The target is an archaeal MPN domain-containing protein.

Target sequence: MQQISRIDRETLGFILGASRSSHPREFAGVLRAAGDVVKEVLILPGTLSSDESAVLRLHMLPIDPSACGTVHSHPSTSASPSGEDLAMFAKFGYIHIIAASPYDERSWKAYNHRGEEVILEVVG

Starting nanobody, numbered sequentially along the chain: QVQLQESGGGLVQAGGSLRLSCAASGSISSYQVWTWYRQAPGKQREWVATMSQSGSTQYASSVEGRFTLSRDNAKNTVYLQMNSLKPEDTAVYYCNLWTTDGQYWGQGTQVTVSS

Predicted starting complex, target first:
């Protein structure tokens, strides 16, 4: 079982910046890891041009064996998962990040597939 | 701040090739995701190709095998090589860049493929 315990600083910076740039639309992407470090975000087709909830788009993802989890943003100040988020976390990936307004270093949280908060050490 | 300039569009016969360029000017952060979109008259903007931060590429099924995305980091430029062009590829092609500091769009370049 691949354990994800860390996130790359540039990758986190990108997540927060992309979320700010998308606001009030939700940003969504797929996470890739190198070892135990979240290292890259893949932007989902269609995310860039839609007002639809990012969670709906994540539910339609094909299986990607290189992916370790998902990221999406909330336009609100809450990084807590909705019931819909929890359902998606249970089906797809090992680590899930939610970024919330104002999308700074204190405005995001990570979760495992059960929706339990996990702490990712920021490295780099 | 950051400006994107597309070039390389034009009129070409079916079966022909074009290479589009998108050059970024200004100061851009190191984390970059480059994307091409296209929009034909009366249609929604359609995703074409994406290059991730690592350099991996993904393509829409309608262009896979015919289009190739590449990057020249020294010039802050990405290229979309479009081969085996079809009339249905006719559109305005837009470059899009995501960075840590924001999202940027070019003004677009027209590609017209005659039958």
């Amino acid at each position: 079982m691949q354990q994800i315990s860390r996130i790359d600083r540039e990758t986190l910076g990108f997540i927060l910046g992309a979320s700010r740039s998308s606001h009030p639309r939700e940003f969504a992407g797929v996470l890739r890891a190198a070892g135990d470090v979240v290292k890259e975000v893949l932007i989902l087709p269609g995310t860039l041009s839609s007002d639809e909830s990012a969670v709906l788009r994540l539910h339609m993802l094909p299986i990607d064996p290189s992916a370790c989890g998902t990221v999406h943003s909330h336009p609100s100040t809450s990084a807590s998962p909705s019931g819909e988020d929890l359902a998606m976390f249970a089906k797809f990936g090992y680590i899930h990040i939610i970024a919330a307004s104002p999308y700074d270093e204190r405005s995001w949280k990570a979760y495992n597939h059960r929706g339990e908060e996990v702490i990712l050490e920021v490295v780099g | 701040q950051v400006q994107l300039q597309e070039s390389g569009g034009g009129l070409v016969q079916a079966g022909g090739s074009l290479r589009l360029s998108c050059a970024a000017s200004g100061s851009i952060s190191s984390y970059q995701v480059w994307t091409w979109y296209r929009q034909a008259p009366g249609k929604q903007r359609e995703w074409v190709a994406t290059m991730s931060q690592s350099g991996s590429t993904q393509y829409a099924s309608s262009v896979e095998g015919r289009f190739t995305l590449s990057r020249d980091n020294a010039k802050n430029t990405v290229y979309l090589q479009m081969n085996s062009l079809k009339p249905e590829d006719t559109a305005v092609y837009y470059c899009n860049l995501w960075t840590t500091d924001g999202q940027y769009w070019g003004q677009g370049t027209q590609v017209t493929v005659s039958s």

All structures and binding effects described here are computed by a prediction model, not measured at the bench.

## Variant 1: Y31T/S54A/S56V

The binder's Tyr31, in CDR1, rests on target Glu10, Thr11 and Phe14 and hydrogen-bonds to the Val41 backbone. In CDR2, Ser54 hydrogen-bonds to target Glu40, and Ser56 to Arg32. Predicted affinity falls sharply, so the starting design remains the parent, the best design so far. No reliable pose emerges, perhaps because an aromatic ring and several hydrogen bonds go at once.

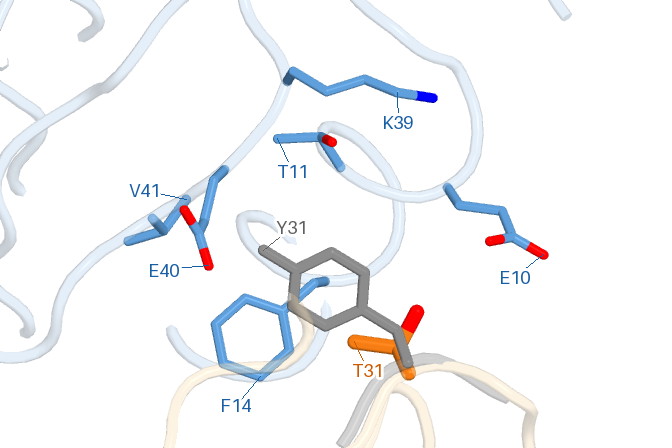
Y31T laid onto the parent's pose, with the old side chain gray, the new one orange, and target residues including Glu10, Phe14 and Val41 blue. Here and below, any dashes link polar atoms that lie close in one sampled model; a bond that most other predictions lack is treated as absent in the text.

## Variant 2: Y31N/T99I

Tyr31 gives way to a small amide, while CDR3's Thr99, which only grazes target Phe14, becomes isoleucine. The pair is predicted to be strongly deleterious, and the model cannot place the binder with confidence. Asparagine can hydrogen-bond, but probably cannot cover the target's helix as a ring does.

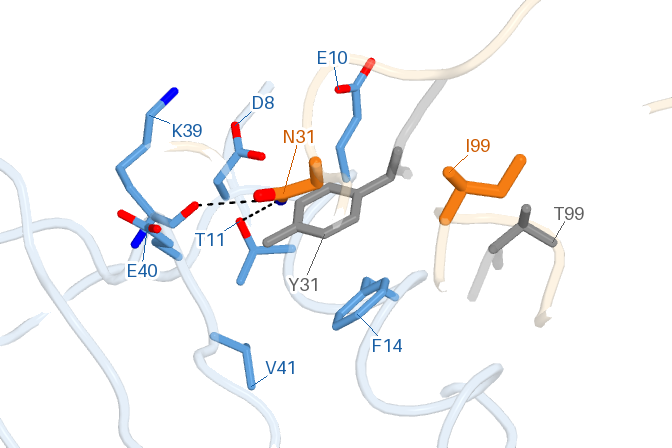
Y31N/T99I near target Glu10, Thr11 and Phe14.

## Variant 3: N96F/W98Y/T99D

In CDR3, Trp98 lies against target Phe14, Ala18, Phe27 and Ile43, Thr99 is peripheral, and Asn96 has no lasting contact. Predicted affinity falls steeply, with no dependable pose. A hydroxyl and a charge may be unwelcome around this hydrophobic patch, though Phe96 could also disturb the loop.

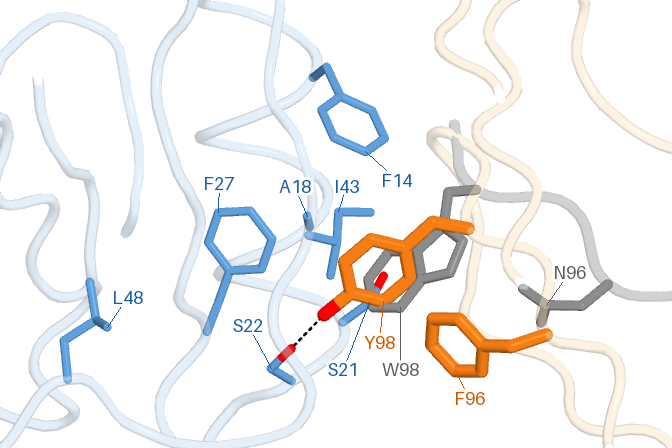
W98Y and N96F by target Phe14, Phe27 and Ile43.

## Variant 4: S56M/T99S/D101S

The binder's Ser56 hydrogen-bonds to target Arg32, Thr99 brushes Phe14, and Asp101 makes no steady contact. This combination is predicted to be strongly beneficial and becomes the parent. Met56 trades the hydrogen bond for packing against target Arg32 and Leu42, Ser99 skims Phe14, Gly17 and Ala18, and Ser101 stays free. Methionine's flexible, nonpolar chain plausibly suits these strand residues, but the other substitutions may contribute.

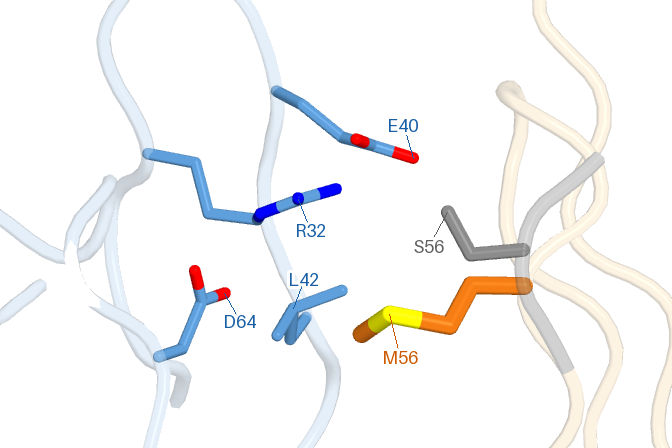
S56M beside target Arg32 and Leu42.

## Variant 5: Y31K/V33I/G102A

Besides Tyr31, this changes Val33, which sits on target Phe14 and Ile43, and Gly102, lightly touching Gly17 and Ser21. Predicted affinity falls far below the parent's, and the pose is uncertain. Lysine might complement target Glu10, but any such gain apparently fails to offset the lost ring or the added bulk elsewhere.

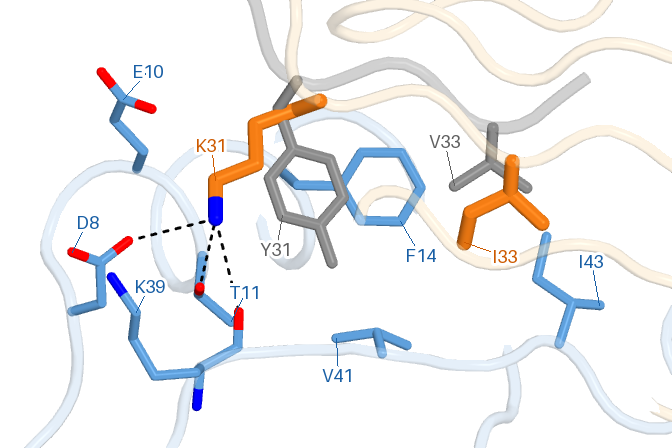
Y31K and V33I near target Glu10, Phe14 and Ile43.

## Variant 6: S30H/Q53H/T100L

The binder's Ser30 hydrogen-bonds to target Glu10, the Gln53 backbone bonds to Glu40, and Thr100 nestles against Gly13 and Phe14. The set is predicted to be markedly deleterious. Yet His30, His53 and Leu100 keep all these interactions, and His30 adds packing on target Glu10, so the contacts do not explain the loss.

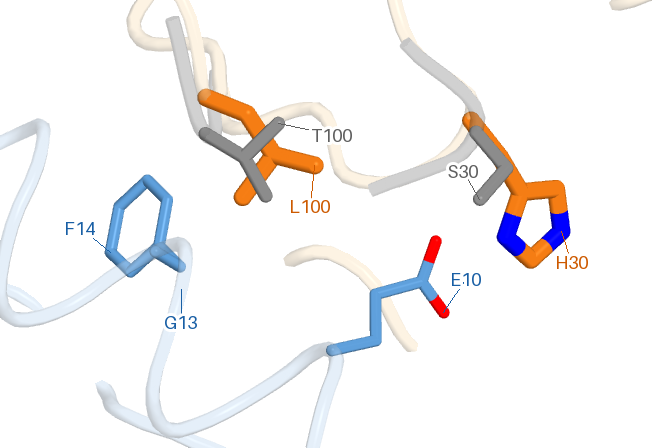
T100L and S30H against target Glu10, Gly13 and Phe14.

## Variant 7: S99D/G102D

Two aspartates replace CDR3's Ser99 and Gly102, which skim the target helix between Phe14 and Ser21. Predicted affinity falls heavily. Neither aspartate holds a contact, and the binder's Trp98 loses target Phe27 and Leu48 while gaining Ser21. The charges probably favor solvent and shift the loop.

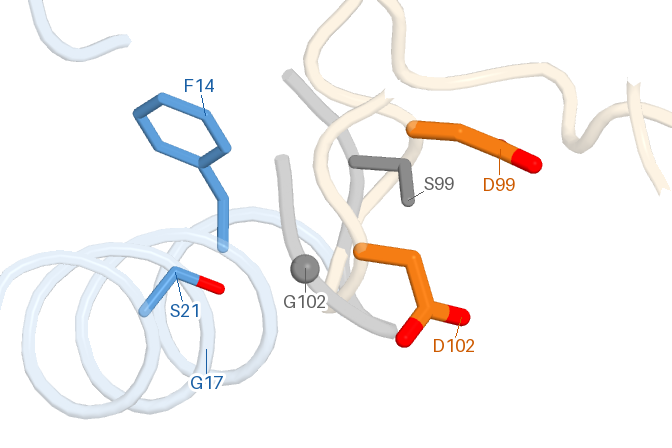
S99D/G102D near target Phe14, Gly17 and Ser21.

## Variant 8: M56S/S99T/T100S

Met56, on target Arg32 and Leu42, and the peripheral Ser99 revert to their starting identities, while Thr100, on target Gly13 and Phe14, loses a methyl group. The result is predicted to be deleterious. Ser56 regains its bond to target Arg32, Thr99 stays peripheral, and Ser100 only brushes the helix. Reduced nonpolar packing at binder position 56, 100 or both is a likely cause.

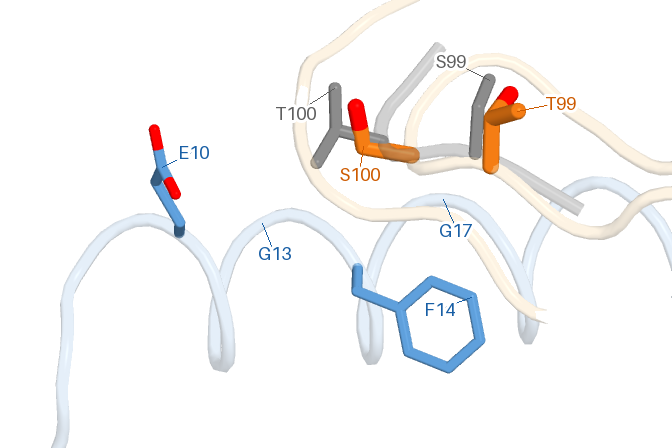
T100S and S99T along target Gly13, Phe14 and Gly17.

## Variant 9: S54G/S99N/T100V

The binder's Ser54 grips target Glu40 through both backbone and side chain, while Ser99 and Thr100 face the target helix. Predicted affinity falls by a wide margin. Gly54 keeps only the backbone bond, Asn99 just grazes target Phe14, and Val100 packs as threonine did. The lost hydroxyl at 54 is the clearest suspect, although it is not tested alone.

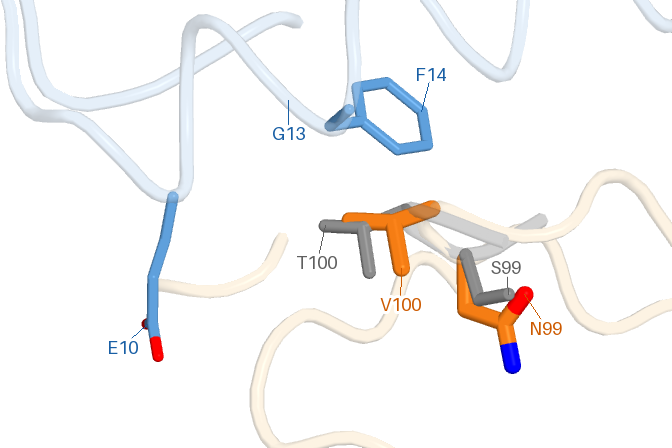
T100V and S99N by target Gly13 and Phe14.

## Variant 10: S52T/S54A/Q58A

In CDR2, Ser52 and Ser54 both hydrogen-bond to target Glu40, and Gln58 lightly touches Ile43 and Pro62. These substitutions are predicted to be severely deleterious, leaving no convincing pose. Ala54 cannot offer the carboxylate a hydroxyl, and branched Thr52 may crowd the turn.

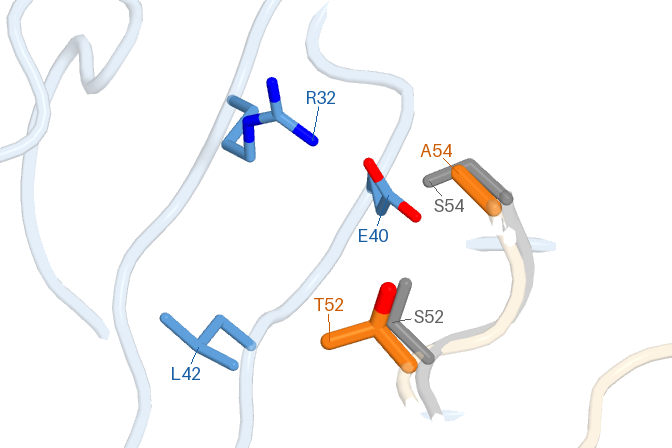
S52T and S54A near target Arg32, Glu40 and Leu42.

## Variant 11: S30A/S52Q

Both binder serines hydrogen-bond to target glutamates, Ser30 to Glu10 and Ser52 to Glu40. Predicted affinity rises, and this variant is the new parent. Ala30 only grazes Glu10, while Gln52 lies on target Leu42 and hydrogen-bonds to the Ile43 backbone. Glutamine's longer reach plausibly outweighs the lost bonds, even though the binder's Val33 stops packing on Phe14 and Met56 on Arg32.

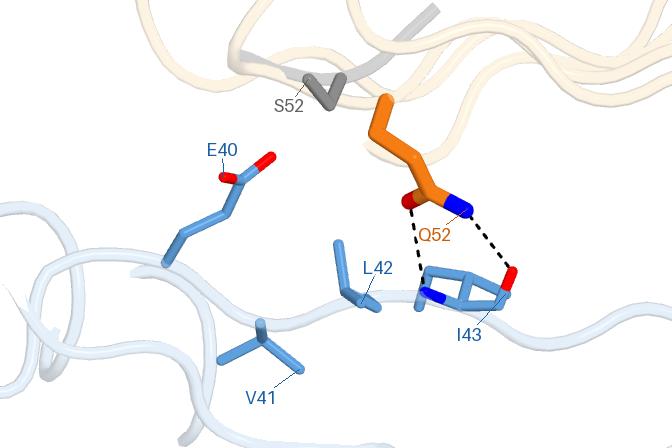
S52Q alongside target Glu40, Leu42 and Ile43.

## Variant 12: V33F/T100K

In this parent, Val33 rests on target Ile43, and Thr100 lightly touches the helix from Gly13 to Ala18. Enlarging both is predicted to be highly deleterious. No trustworthy pose results, possibly because there is too little room for phenylalanine or lysine.

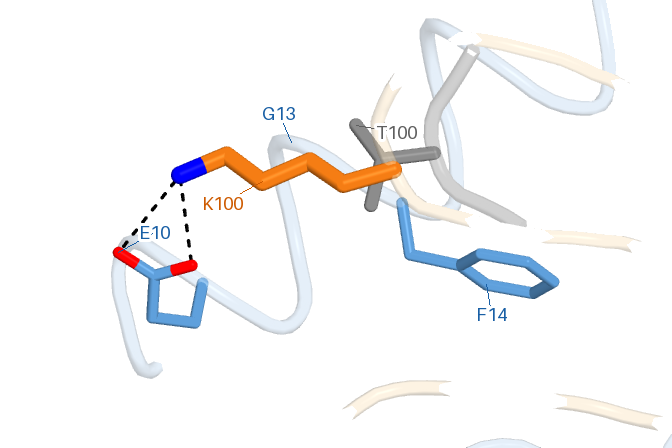
T100K near target Glu10, Gly13 and Phe14.

## Variant 13: A30N/T100W/G102Q

All three binder residues make only glancing contact with the target helix: Ala30 at Glu10, Thr100 around Phe14, and Gly102 at Ser21. Predicted affinity falls substantially. Trp100 packs against target Glu10 and Gly13, while Asn30 and Gln102 hold no contact. The binder's Ser101 newly engages target Gly17 and Ser21, and Trp105 reaches Leu48, suggesting that CDR3 has moved to accommodate the bulk. More contacts need not mean a better fit.

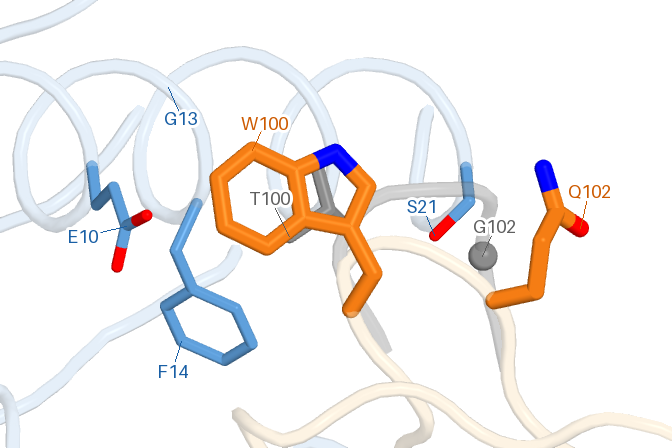
T100W and G102Q by target Glu10, Gly13 and Ser21.

## Variant 14: Y31L/Q58E/G102S

The binder's Tyr31 covers target Glu10 and Phe14 and bonds to the Val41 backbone, Gln58 bonds to the Met60 backbone, and Gly102 brushes Ser21. The trio is predicted to be strongly deleterious, and the binder's placement is unresolved. Neither leucine nor glutamate has a side-chain hydrogen-bond donor, which may cost both links to the target backbone.

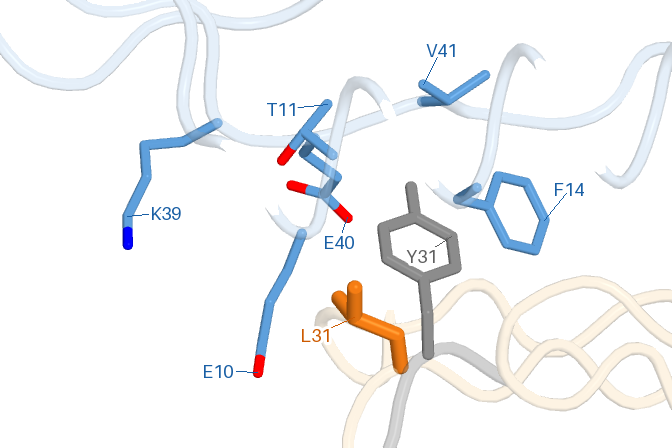
Y31L near target Glu10, Phe14 and Val41.

## Variant 15: W98L/Q103H

CDR3's Trp98 occupies the patch formed by target Phe14, Ala18, Phe27 and Ile43, while Gln103 just reaches Ser21. The pair is predicted to be beneficial and is carried forward as the parent. Leu98 keeps every partner except Phe27, and His103 touches Ser21 as lightly as glutamine did. A compact aliphatic side chain may settle here more easily, but no new contact accounts for the gain, and His103 could share the credit.

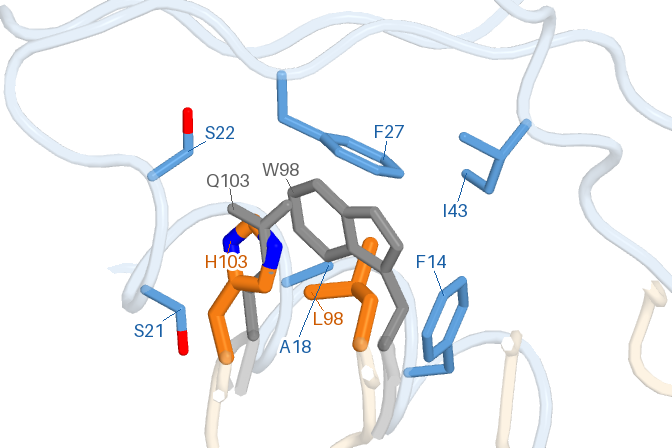
W98L/Q103H by target Phe14, Ala18, Ser21 and Ile43.

## Variant 16: Y31L/T100R

Tyr31 now contacts target Glu10, Thr11, Phe14 and Glu40 and bonds to the Val41 backbone, while Thr100 sits on Gly13 and Phe14. Predicted affinity falls sharply. Arg100 keeps that packing and adds a salt bridge to target Glu10, and new contacts appear elsewhere, but Leu31 retains only Glu10 and Phe14. The gains apparently cannot replace tyrosine's reach and hydrogen bond, and arginine may carry its own cost.

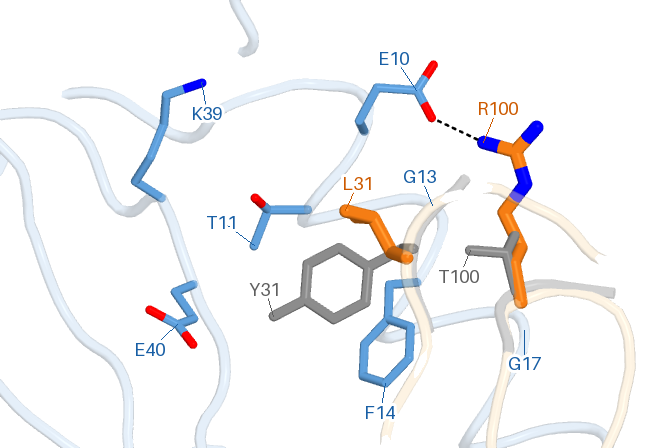
Y31L/T100R around target Glu10, Gly13 and Phe14.

## Variant 17: V33F/S54I/H103Y

The binder's Val33 lies on target Phe14 and Ile43, Ser54 bonds twice to Glu40, and His103 skims Ser21. This variant is predicted to be very deleterious and yields no credible pose. Phe33 may overfill its space, while Ile54 would put a nonpolar group beside the target's carboxylate.

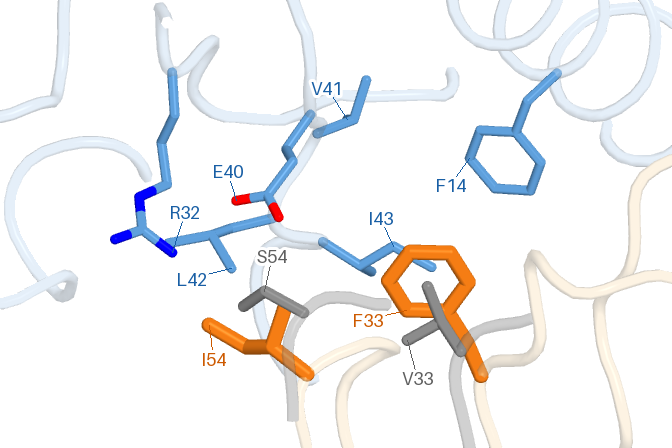
V33F and S54I near target Phe14, Glu40 and Ile43.

## Variant 18: A30L/G102T

Two small binder residues at the rim grow: Ala30, beside target Glu10, and Gly102, beside Ser21. Predicted affinity falls steeply, and the model settles on no firm pose. Such light contacts do little to explain this, though CDR3 may need glycine's backbone flexibility.

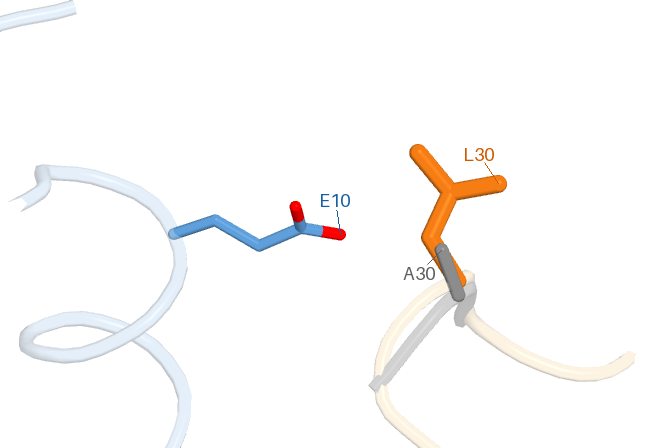
A30L next to target Glu10.

## Variant 19: Y31F/Q52A/Q53S

The binder's Tyr31 bonds to the target's Val41 backbone, Gln52 covers Leu42 and bonds to the Ile43 backbone, and Gln53 meets Glu40 through its own backbone. The change is predicted to be strongly deleterious, with no reliable pose. Phe31 keeps the ring but lacks the hydroxyl, and Ala52 lacks the amide, so two anchors on the target backbone probably disappear together.

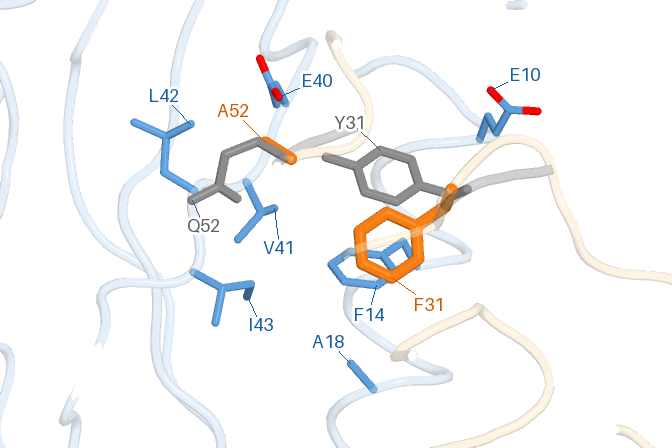
Y31F and Q52A laid onto the parent's pose, near target Phe14, Val41, Leu42 and Ile43.

## What this target wants

The best design overall is variant 15, carrying S30A/S52Q/S56M/W98L/T99S/D101S/Q103H. Its predicted affinity is far above the starting design's, and its interface is modelled with confidence.

Final sequence: QVQLQESGGGLVQAGGSLRLSCAASGSISAYQVWTWYRQAPGKQREWVATMQQSGMTQYASSVEGRFTLSRDNAKNTVYLQMNSLKPEDTAVYYCNLLSTSGHYWGQGTQVTVSS

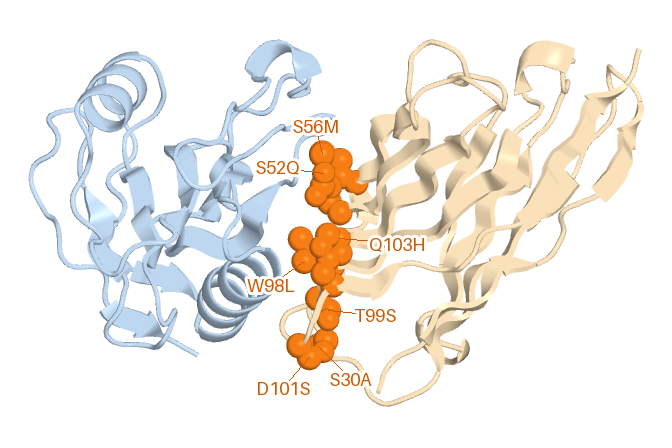
The final complex, with the target pale blue, the binder pale orange, and side chains that differ from the start as orange spheres.

Because substitutions always came in groups, preferences at single positions are inferences. The predictions favor a binder that covers the hydrophobic surface around target Phe14 and Ile43 and hydrogen-bonds along the stretch from Glu40 to Ile43.

On the binder, Tyr31 bridges these regions with its ring and hydroxyl, and every variant replacing it fares much worse. Val33 and Leu98 supply moderately sized nonpolar side chains for target Phe14 and Ile43, Thr100 fits against Gly13 and Phe14, and framework Trp47 rests on Pro45 and Met60. In CDR2, the predictions favor a long polar Gln52 reaching the target's Ile43 backbone, the Gln53 backbone and Ser54 holding Glu40, and a flexible, nonpolar Met56 on Leu42 and Pro62.

They disfavor losing the hydroxyl at binder position 31 or 54, enlarging Val33, replacing Thr100 or Gly102, and putting aspartate at 99, even when a variant picks up new contacts along the way.